Q: The target is an enzyme of heme biosynthesis from Cytophagales, or possibly one domain of it: MANLNRISQLLDYINEDPDDPFNFYALAIEYQQQDKNRAKEYFELLLERFPLYLPTYFHAAVCFIEWQEFAKAGQIYKKGITLAQQQGNQHAERELRNAYLNFQLEYED

The starting design is a 91-residue minibinder: SEAERARLMRELVERHLDEIEGMTLDEAMARYKNEFMPELDALLAAAESEEDRRYYRRRRFKADWVYDRINERAAQGATVSYLRRLLAAMA

Modelled complex:
């Protein structure tokens, strides 16, 4: 069940700070198990409007796998790996590469 | 300055991420509550401008969101990796 109080607070912060991707990211996470369509819309917004927000990539890819959109998930992992390299974020790069490898072994032939 | 407060926040988050390496979720959450959150509160308390105070108050909200989310998900299989990802996202 989505937590309505946290969602209301996040929506308020979006009105105050619409350029902060965290609030959209947190909303996507709040909805991911309860309202797939809303979660998908927020992840797609993040990928389009905030493509440099690295945290999106791992969570979005996992969700798209759960929603059986495997081609999309693979593209998200690859973009996330490239972005982590560009930002010098070795930990995130390693996590994304490991997740992408497991994804390839299970869902790409 | 704006760059300085962002740098301090990023360094706090990165240090905490390094410190919880290898911990269980319970250990990491205890450190989060007992060390990370108080350090963030100290940054807020030391802030000398209303702009810096507003910045740290918003980060404190994010820290509360992360804590509540992990506690809610603990019985549903939340992991230290999940905590690490959410914590990195708030920086």
């Amino acid at each position: 069940m989505a937590n309505l109080n946290r969602i209301s607070q996040l929506l308020d912060y979006i009105n105050e700070d619409p350029d902060d991707p965290f609030n959209f990211y947190a909303l996507a996470i709040e909805y991911q198990q309860q309202d797939k369509n809303r979660a998908k819309e927020y992840f797609e917004l993040l990928l389009e409007r905030f493509p440099l927000y690295l945290p999106t990539y791992f969570h979005a890819a996992v969700c798209f796998i759960e929603w059986q959109e495997f081609a999309k998930a693979g593209q998200i992992y690859k973009k996330g790996i490239t972005l982590a390299q560009q930002q010098g974020n070795q930990h995130a790069e390693r996590e994304l590469r490991n997740a992408y490898l497991n994804f390839q072994l299970e869902y790409e032939d | 300055s704006e760059a300085e407060r962002a740098r301090l926040m990023r360094e706090l988050v990165e240090r905490h991420l390094d410190e919880i390496e290898g911990m269980t979720l319970d250990e990491a959450m205890a450190r989060y509550k007992n060390e990370f959150m108080p350090e963030l509160d100290a940054l807020l308390a030391a802030a000398e401008s209303e702009e810096d105070r507003r910045y740290y108050r918003r980060r404190r909200f994010k820290a509360d969101w992360v804590y509540d989310r992990i506690n809610e998900r603990a019985a549903q299989g939340a992991t230290v990796s999940y905590l690490r990802r959410l914590l990195a996202a708030m920086a």

Where do they meet?

A: The structures, like the effect of each sequence change, are computed rather than measured. The site is mostly helical. The binder's helix 3 lies across the target's Leu10, Tyr13, Phe22, Ala26 and Ile29, a largely hydrophobic surface bordered by Arg6 and the acidic Glu16, Asp17, Asp20 and Glu30. Helix 4 meets the target's Tyr25, Tyr53, Pro55, Phe58, His59, His91 and Glu95.

Q: The starting design is the initial working design. What happens with Phe61 to Gln, Asp68 to Phe, Arg69 to Phe and Ala89 to Val?

A: The variant ranks far lower and is dropped. Phe61 lies against the target's Gln9, Leu10 and Tyr13, whereas Gln keeps only Tyr13. Val89 keeps the target's Pro55 but loses alanine's contacts with Phe22 and Tyr25 and its backbone hydrogen bond to Tyr53. Phe68 finds no partner, and Phe69 rests on the target's Ile29 as arginine does. Poorer packing on both helices is a plausible cause, but no single mutation can be blamed.

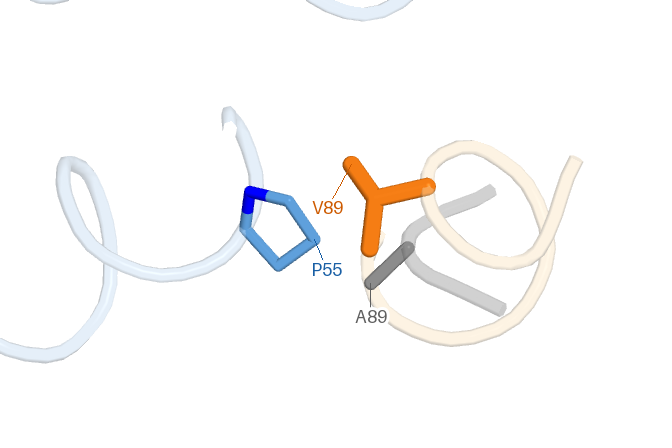
Ala89 to Val beside the target's Pro55, with the old binder laid onto the new pose; the old side chain is gray, the new one orange and the target's residues blue. The close-ups each come from a single predicted structure, whose polar contacts are dashed; only those that persist from model to model count as bonds in the text.

Q: What about Arg54 to Lys, in helix 3?

A: Computed binding is essentially unchanged, so Arg54 stays. Both side chains are positive, and neither makes a lasting contact with the target.

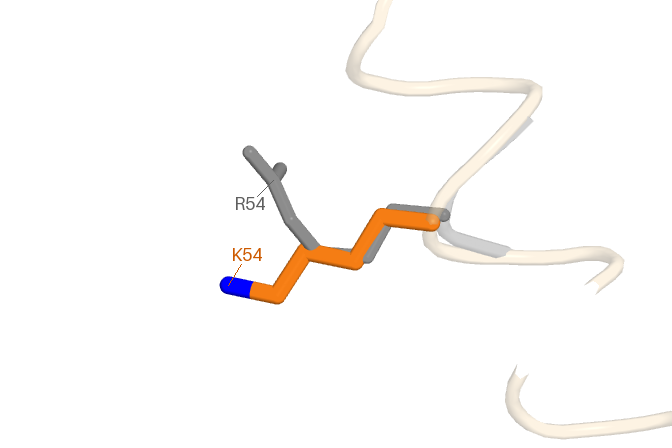
Arg54 to Lys, with no target residue close enough to draw.

Q: And Phe61 to Ser, Asp68 to Tyr, Arg73 to Ile and Ala89 to Thr?

A: This set falls far behind in the prediction and is discarded. Ser61 hydrogen-bonds to the target's Tyr13 but loses Gln9 and Leu10. Thr89 touches the target's Tyr53 and Pro55, without the backbone hydrogen bond or the contacts with Phe22 and Tyr25. Tyr68 and Ile73 engage nothing. Again a large ring gives way to a polar group and alanine to a branched side chain, and either could contribute.

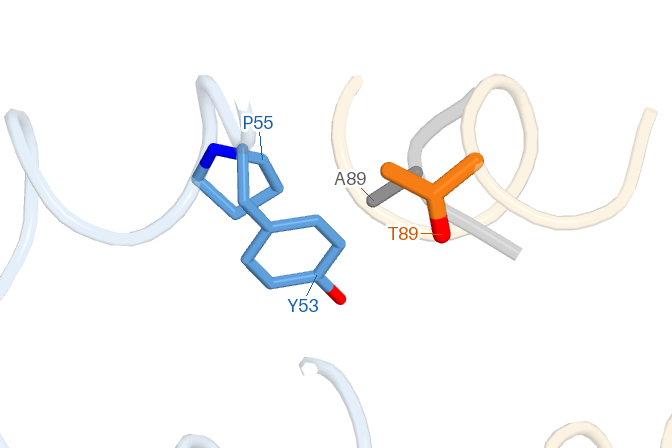
Ala89 to Thr near the target's Tyr53 and Pro55, with the old binder laid onto the new pose.

Q: How do Arg58 to His, Phe61 to Leu, Arg85 to Leu and Met90 to Arg fare together?

A: Computed binding goes down, and the working design stands. The binder shifts on the target. His58 trades salt bridges with the target's Glu16 and Asp17 for hydrogen bonds to Asp20 and Asn23, while the binder's Lys62 loses its bridge to Asp20. Leu61 misses the target's Leu10. In helix 4, Leu85 cannot pair with the target's Glu95, and Arg90 gives up methionine's contact with Phe22. The new contacts apparently fail to repay these losses.

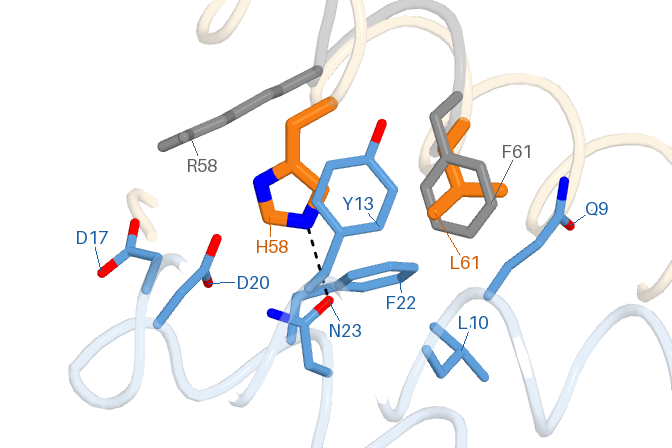
Arg58 to His and Phe61 to Leu, with target residues including Leu10, Tyr13, Asp17, Asp20 and Asn23.

Q: What does Arg84 to Tyr do, in helix 4?

A: It ranks about level and is not kept. Arginine both touches and hydrogen-bonds to the target's His91. Tyrosine keeps only the touch, suggesting that the bond adds little.

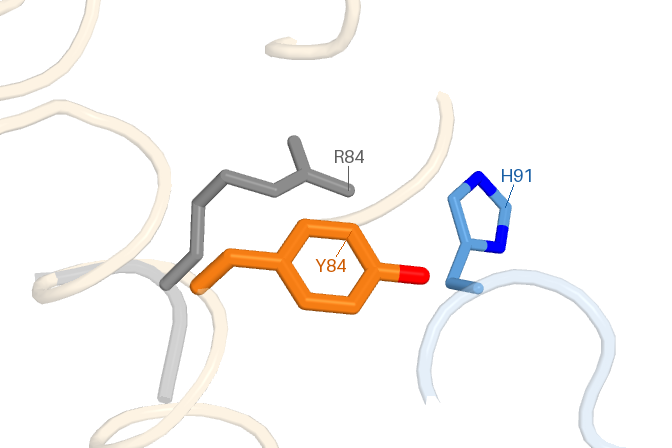
Arg84 to Tyr beside the target's His91.

Q: And Glu72 to Asp, in helix 3?

A: The prediction hardly moves, so Glu72 remains. Aspartate is one carbon shorter but still forms the salt bridge with the target's Arg6, whose flexible side chain can probably accommodate either length.

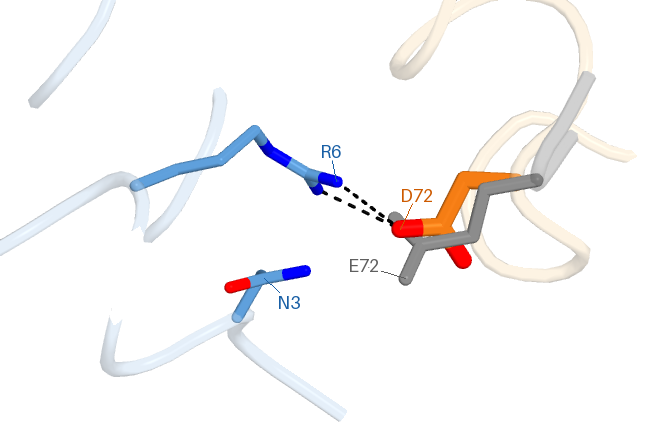
Glu72 to Asp near the target's Asn3 and Arg6.

Q: What about Gln76 to Lys, further along that helix?

A: The ranking is much the same, and Gln76 stays. Neither residue holds on to the target in this design. The binder's Ala89 loses touch with the target's Phe22, at no evident cost.

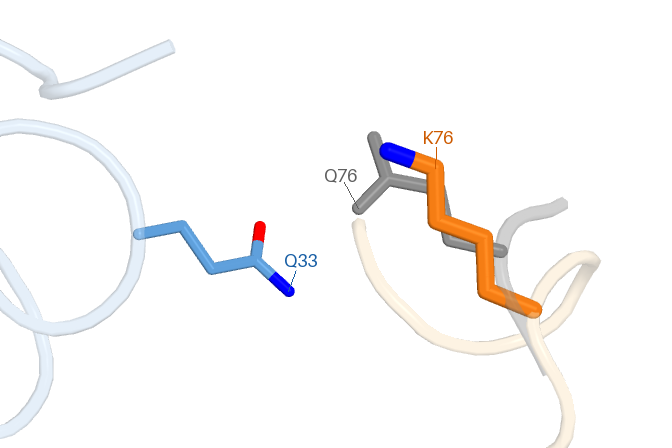
Gln76 to Lys near the target's Gln33.

Q: How does Tyr82 to Glu fare, in helix 4?

A: It ranks higher and becomes the working design. Tyrosine leans against the target's His59, while glutamate has no stable partner in this model, so the contacts do not explain the gain. They do suggest that the aromatic ring is dispensable here.

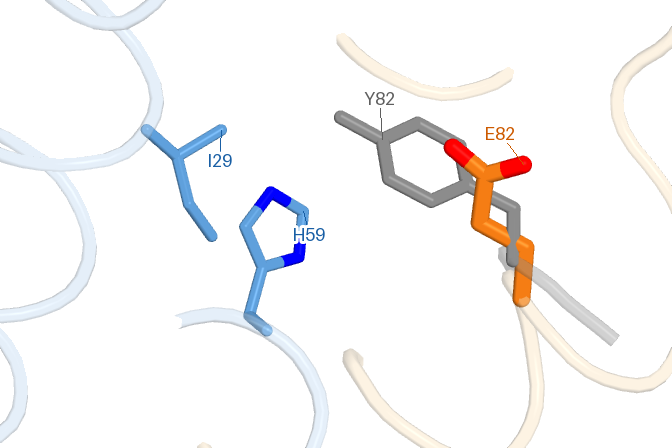
Tyr82 to Glu near the target's Ile29 and His59.

Q: With Glu82 in place, what about Arg84 to Ser?

A: It comes out even in the prediction, and Arg84 is retained. Arginine now only grazes the target's His91, so little seems to be lost when the short serine fails to reach it.

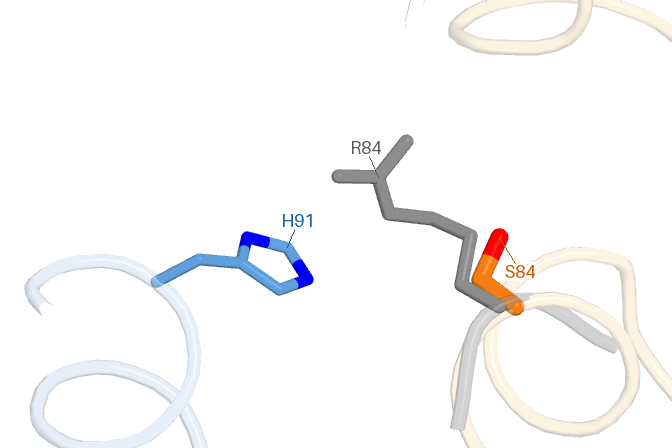
Arg84 to Ser near the target's His91.

Q: And Tyr55 to Phe, in helix 3?

A: Computed binding holds steady, and Tyr55 stays. The mutation removes a hydroxyl from a ring that has no lasting contact with the target in either form.

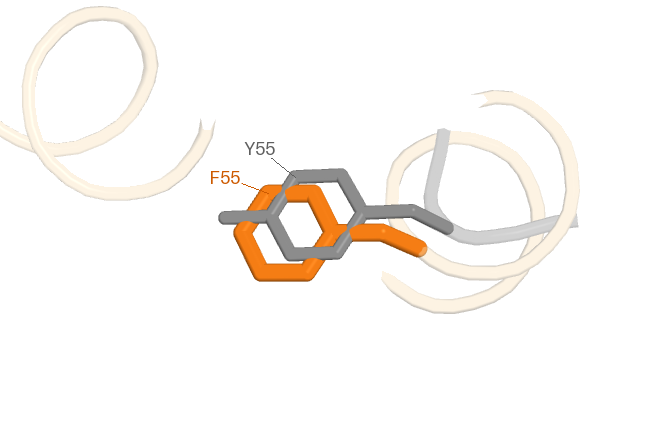
Tyr55 to Phe, with no target residue close enough to draw.

Q: What happens with Lys62 to Arg, also in helix 3?

A: Computed binding goes up, and Arg62 joins the working design. Both residues form a salt bridge with the target's Asp20 and lie against Phe22. Arginine's flat guanidinium group can offer a carboxylate paired hydrogen bonds and sit well against an aromatic ring, so it may serve the same partners better. Elsewhere, the binder's Arg69 is no longer close to the target's like-charged Arg6, which might also help.

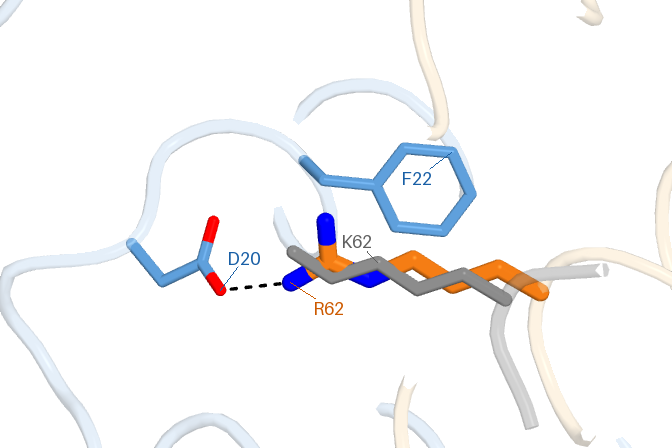
Lys62 to Arg beside the target's Asp20 and Phe22.

Q: And Arg62 to Leu?

A: This variant ranks lower, so arginine stays. Leucine keeps the contact with the target's Phe22 but cannot pair with Asp20. The binder's Arg59 takes up that salt bridge, apparently without making good the loss. The position seems to want charge as well as a surface for packing.

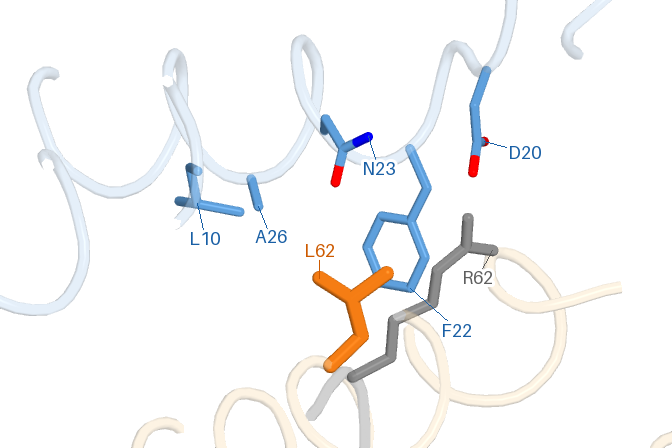
Arg62 to Leu among the target's Leu10, Asp20, Phe22, Asn23 and Ala26.

Q: What does Arg54 to Lys do in the present working design?

A: Again there is no real change in rank, and it is not adopted. Neither side chain settles against the target.

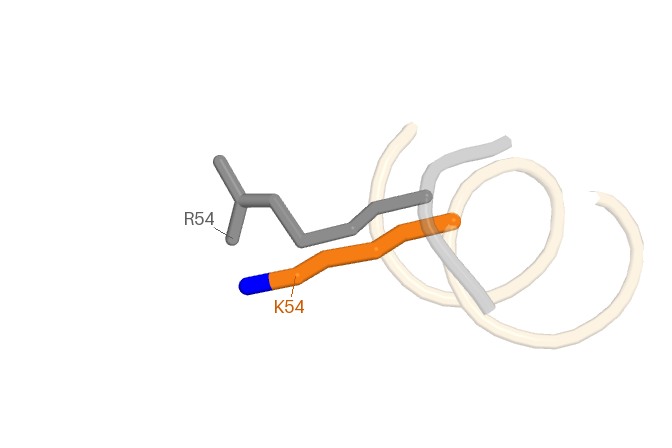
Arg54 to Lys, with no target residue near enough to show.

Q: What about Ala28 to Gly, Arg54 to Lys, Arg69 to Ile and Ser81 to Asn together?

A: The variant comes out ahead in the prediction, and all four mutations enter the working design. Ile69 rests on the target's Ile29 as arginine does, but offers a purely hydrophobic partner with no positive charge. Nearby, the binder's Arg73 gains a hydrogen bond to the backbone of Ile29 and a contact with the target's Gln32, and the binder's Gln76 bonds to Gln33.

Gly28, in helix 2, makes no contact, while Lys54 and Asn81 only brush the target's Glu16 and Glu95, respectively. Lys54 alone is neutral. Ile69 is an attractive explanation, but no variant isolates it, so the credit belongs to the set.

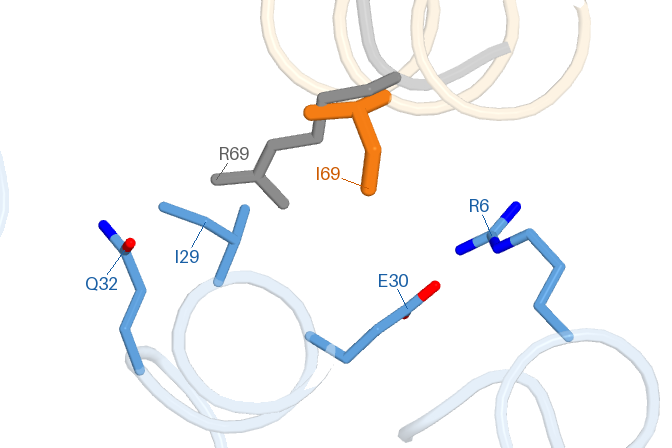
Arg69 to Ile among the target's Arg6, Ile29, Glu30 and Gln32.

Q: How does Arg58 to Gly fare, in helix 3?

A: It ranks about the same, and Arg58 is kept. Glycine loses the salt bridge with the target's Glu16 and nearly all contact with Tyr13. Those interactions look useful, yet the prediction scarcely depends on them, perhaps because a salt bridge at the rim competes with water.

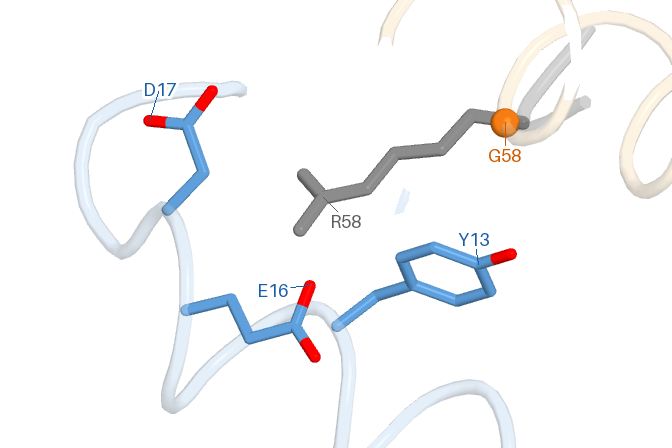
Arg58 to Gly near the target's Tyr13, Glu16 and Asp17.

Q: And Trp65 to Val, Arg73 to His, Gln76 to His and Ala89 to Lys?

A: Computed binding drops sharply, and none is carried forward. Trp65 spans the target's Phe22, Ala26 and Ile29 and hydrogen-bonds to Glu30, whereas the much smaller valine touches only Arg6 and Phe22. The binder shifts, with His73 now bonding to the target's His59, and the bonds from positions 73 and 76 to the target's Ile29, Gln32 and Gln33 disappear. Lys89 loses all of alanine's contacts. Removing the indole probably costs much hydrophobic burial, though its share cannot be separated.

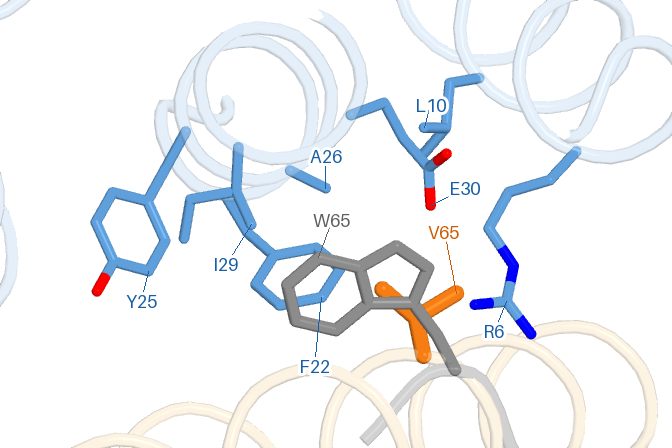
Trp65 to Val, with target residues including Arg6, Phe22, Ala26, Ile29 and Glu30.

Q: What about Arg62 to Gly, Glu82 to Thr, Arg85 to Lys and Ala89 to Leu?

A: This variant ranks much lower, leaving the working design as it is. Gly62 loses the salt bridge with the target's Asp20 and most of the contact with Phe22. Glu82 hydrogen-bonds to the target's His59 in the current working design, and threonine does not. Lys85 keeps the target's Phe58 but loses His59 and the salt bridge with Glu95.

Leu89 actually touches more of the target than alanine and preserves the backbone bond to Tyr53. The lost polar interactions may therefore matter more than its added bulk.

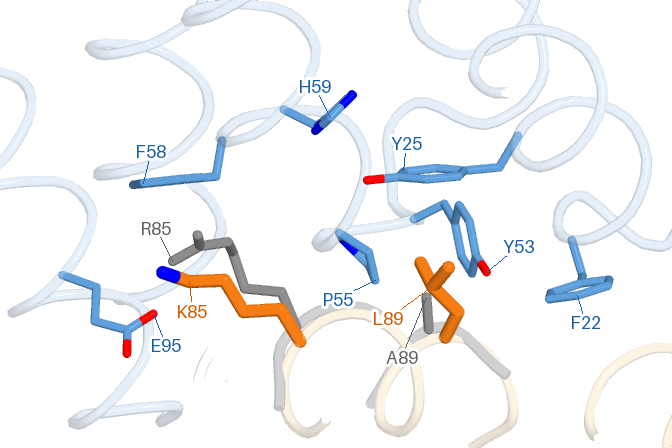
Ala89 to Leu and Arg85 to Lys, with target residues including Tyr25, Tyr53, Pro55, Phe58, His59 and Glu95.

Q: What does Asn81 to Ala do, in helix 4?

A: The two designs are about level in the prediction, and Asn81 stays. Either residue only skims the target's Glu95, so the amide appears to contribute little.

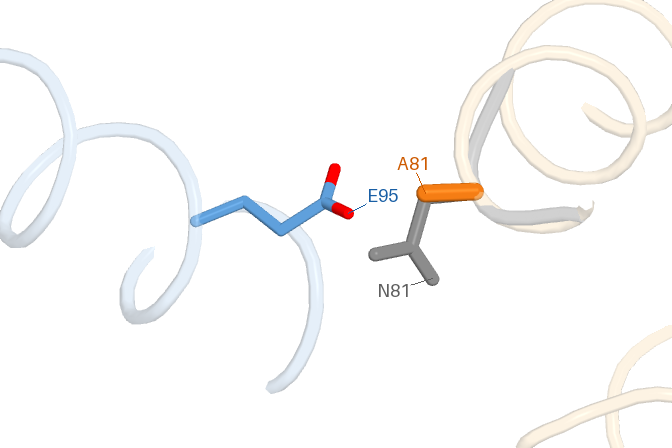
Asn81 to Ala near the target's Glu95.

Q: And Arg84 to Phe?

A: Computed binding barely changes, so Arg84 remains. Phenylalanine lies against the target's His91 without the hydrogen bond that arginine makes in this design. Along with tyrosine and serine, it points to a tolerant position.

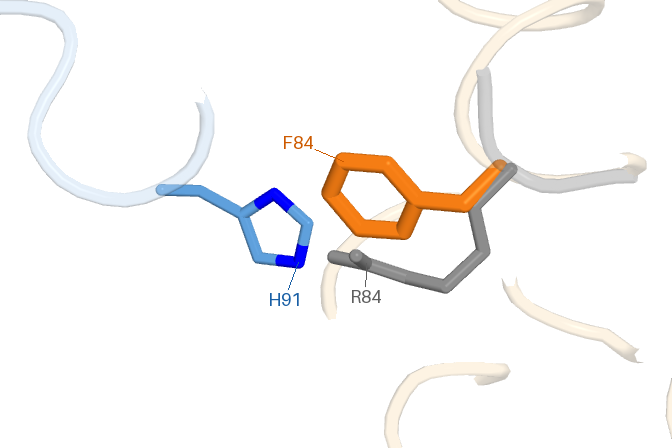
Arg84 to Phe beside the target's His91.

Q: Which design is best overall?

A: The working design carrying Ala28 to Gly, Arg54 to Lys, Lys62 to Arg, Arg69 to Ile, Ser81 to Asn and Tyr82 to Glu. It ranks far above the start and its interface is confidently predicted, although whether it really binds is unknown.

Its sequence is: SEAERARLMRELVERHLDEIEGMTLDEGMARYKNEFMPELDALLAAAESEEDRKYYRRRRFRADWVYDIINERAAQGATVNELRRLLAAMA

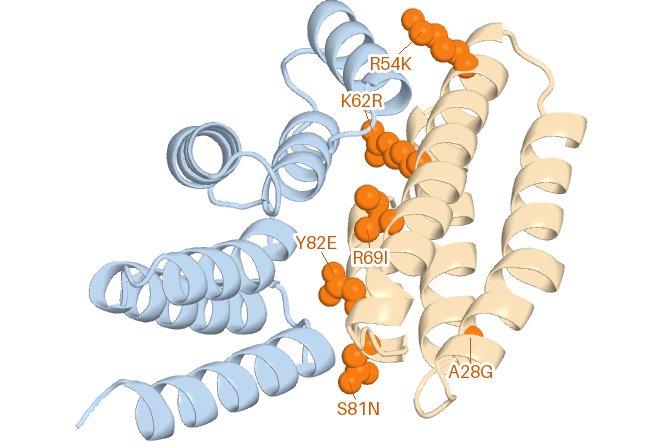
The whole final complex, with the target pale blue, the binder pale orange and the side chains that differ from the start as orange spheres.

Q: So what does this target want from a binder?

A: The predictions favor a hydrophobic center with well-placed charges around it. In helix 3, that means large aromatics: Phe61 against the target's Leu10 and Tyr13, and Trp65 across Phe22, Ala26 and Ile29. Ile69 beside the target's Ile29 fits the pattern. The evidence for all of these comes from combined mutations. The clearest single preference is at binder position 62, where arginine, reaching the target's Asp20 and Phe22, comes out ahead of both lysine and leucine. The best design also sets Asp68 and Glu72 against the target's Arg6, and Arg73 and Gln76 against Gln32 and Gln33.

In helix 4, glutamate is favored over tyrosine at position 82, near the target's His59. Arg85 pairs with the target's Glu95 and lies on Phe58, Leu86 and Met90 cover Tyr25 and Phe22, and the small Ala89 sits by Pro55 with its backbone bonded to Tyr53. Binder positions 54, 55, 58, 81 and 84 tolerate the single mutations tried.

The predictions argue against removing the charge at binder position 62. They also counsel caution over shrinking Phe61 or Trp65, replacing Arg85 or enlarging Ala89, since every variant with such a change ranks lower, though always with other mutations alongside.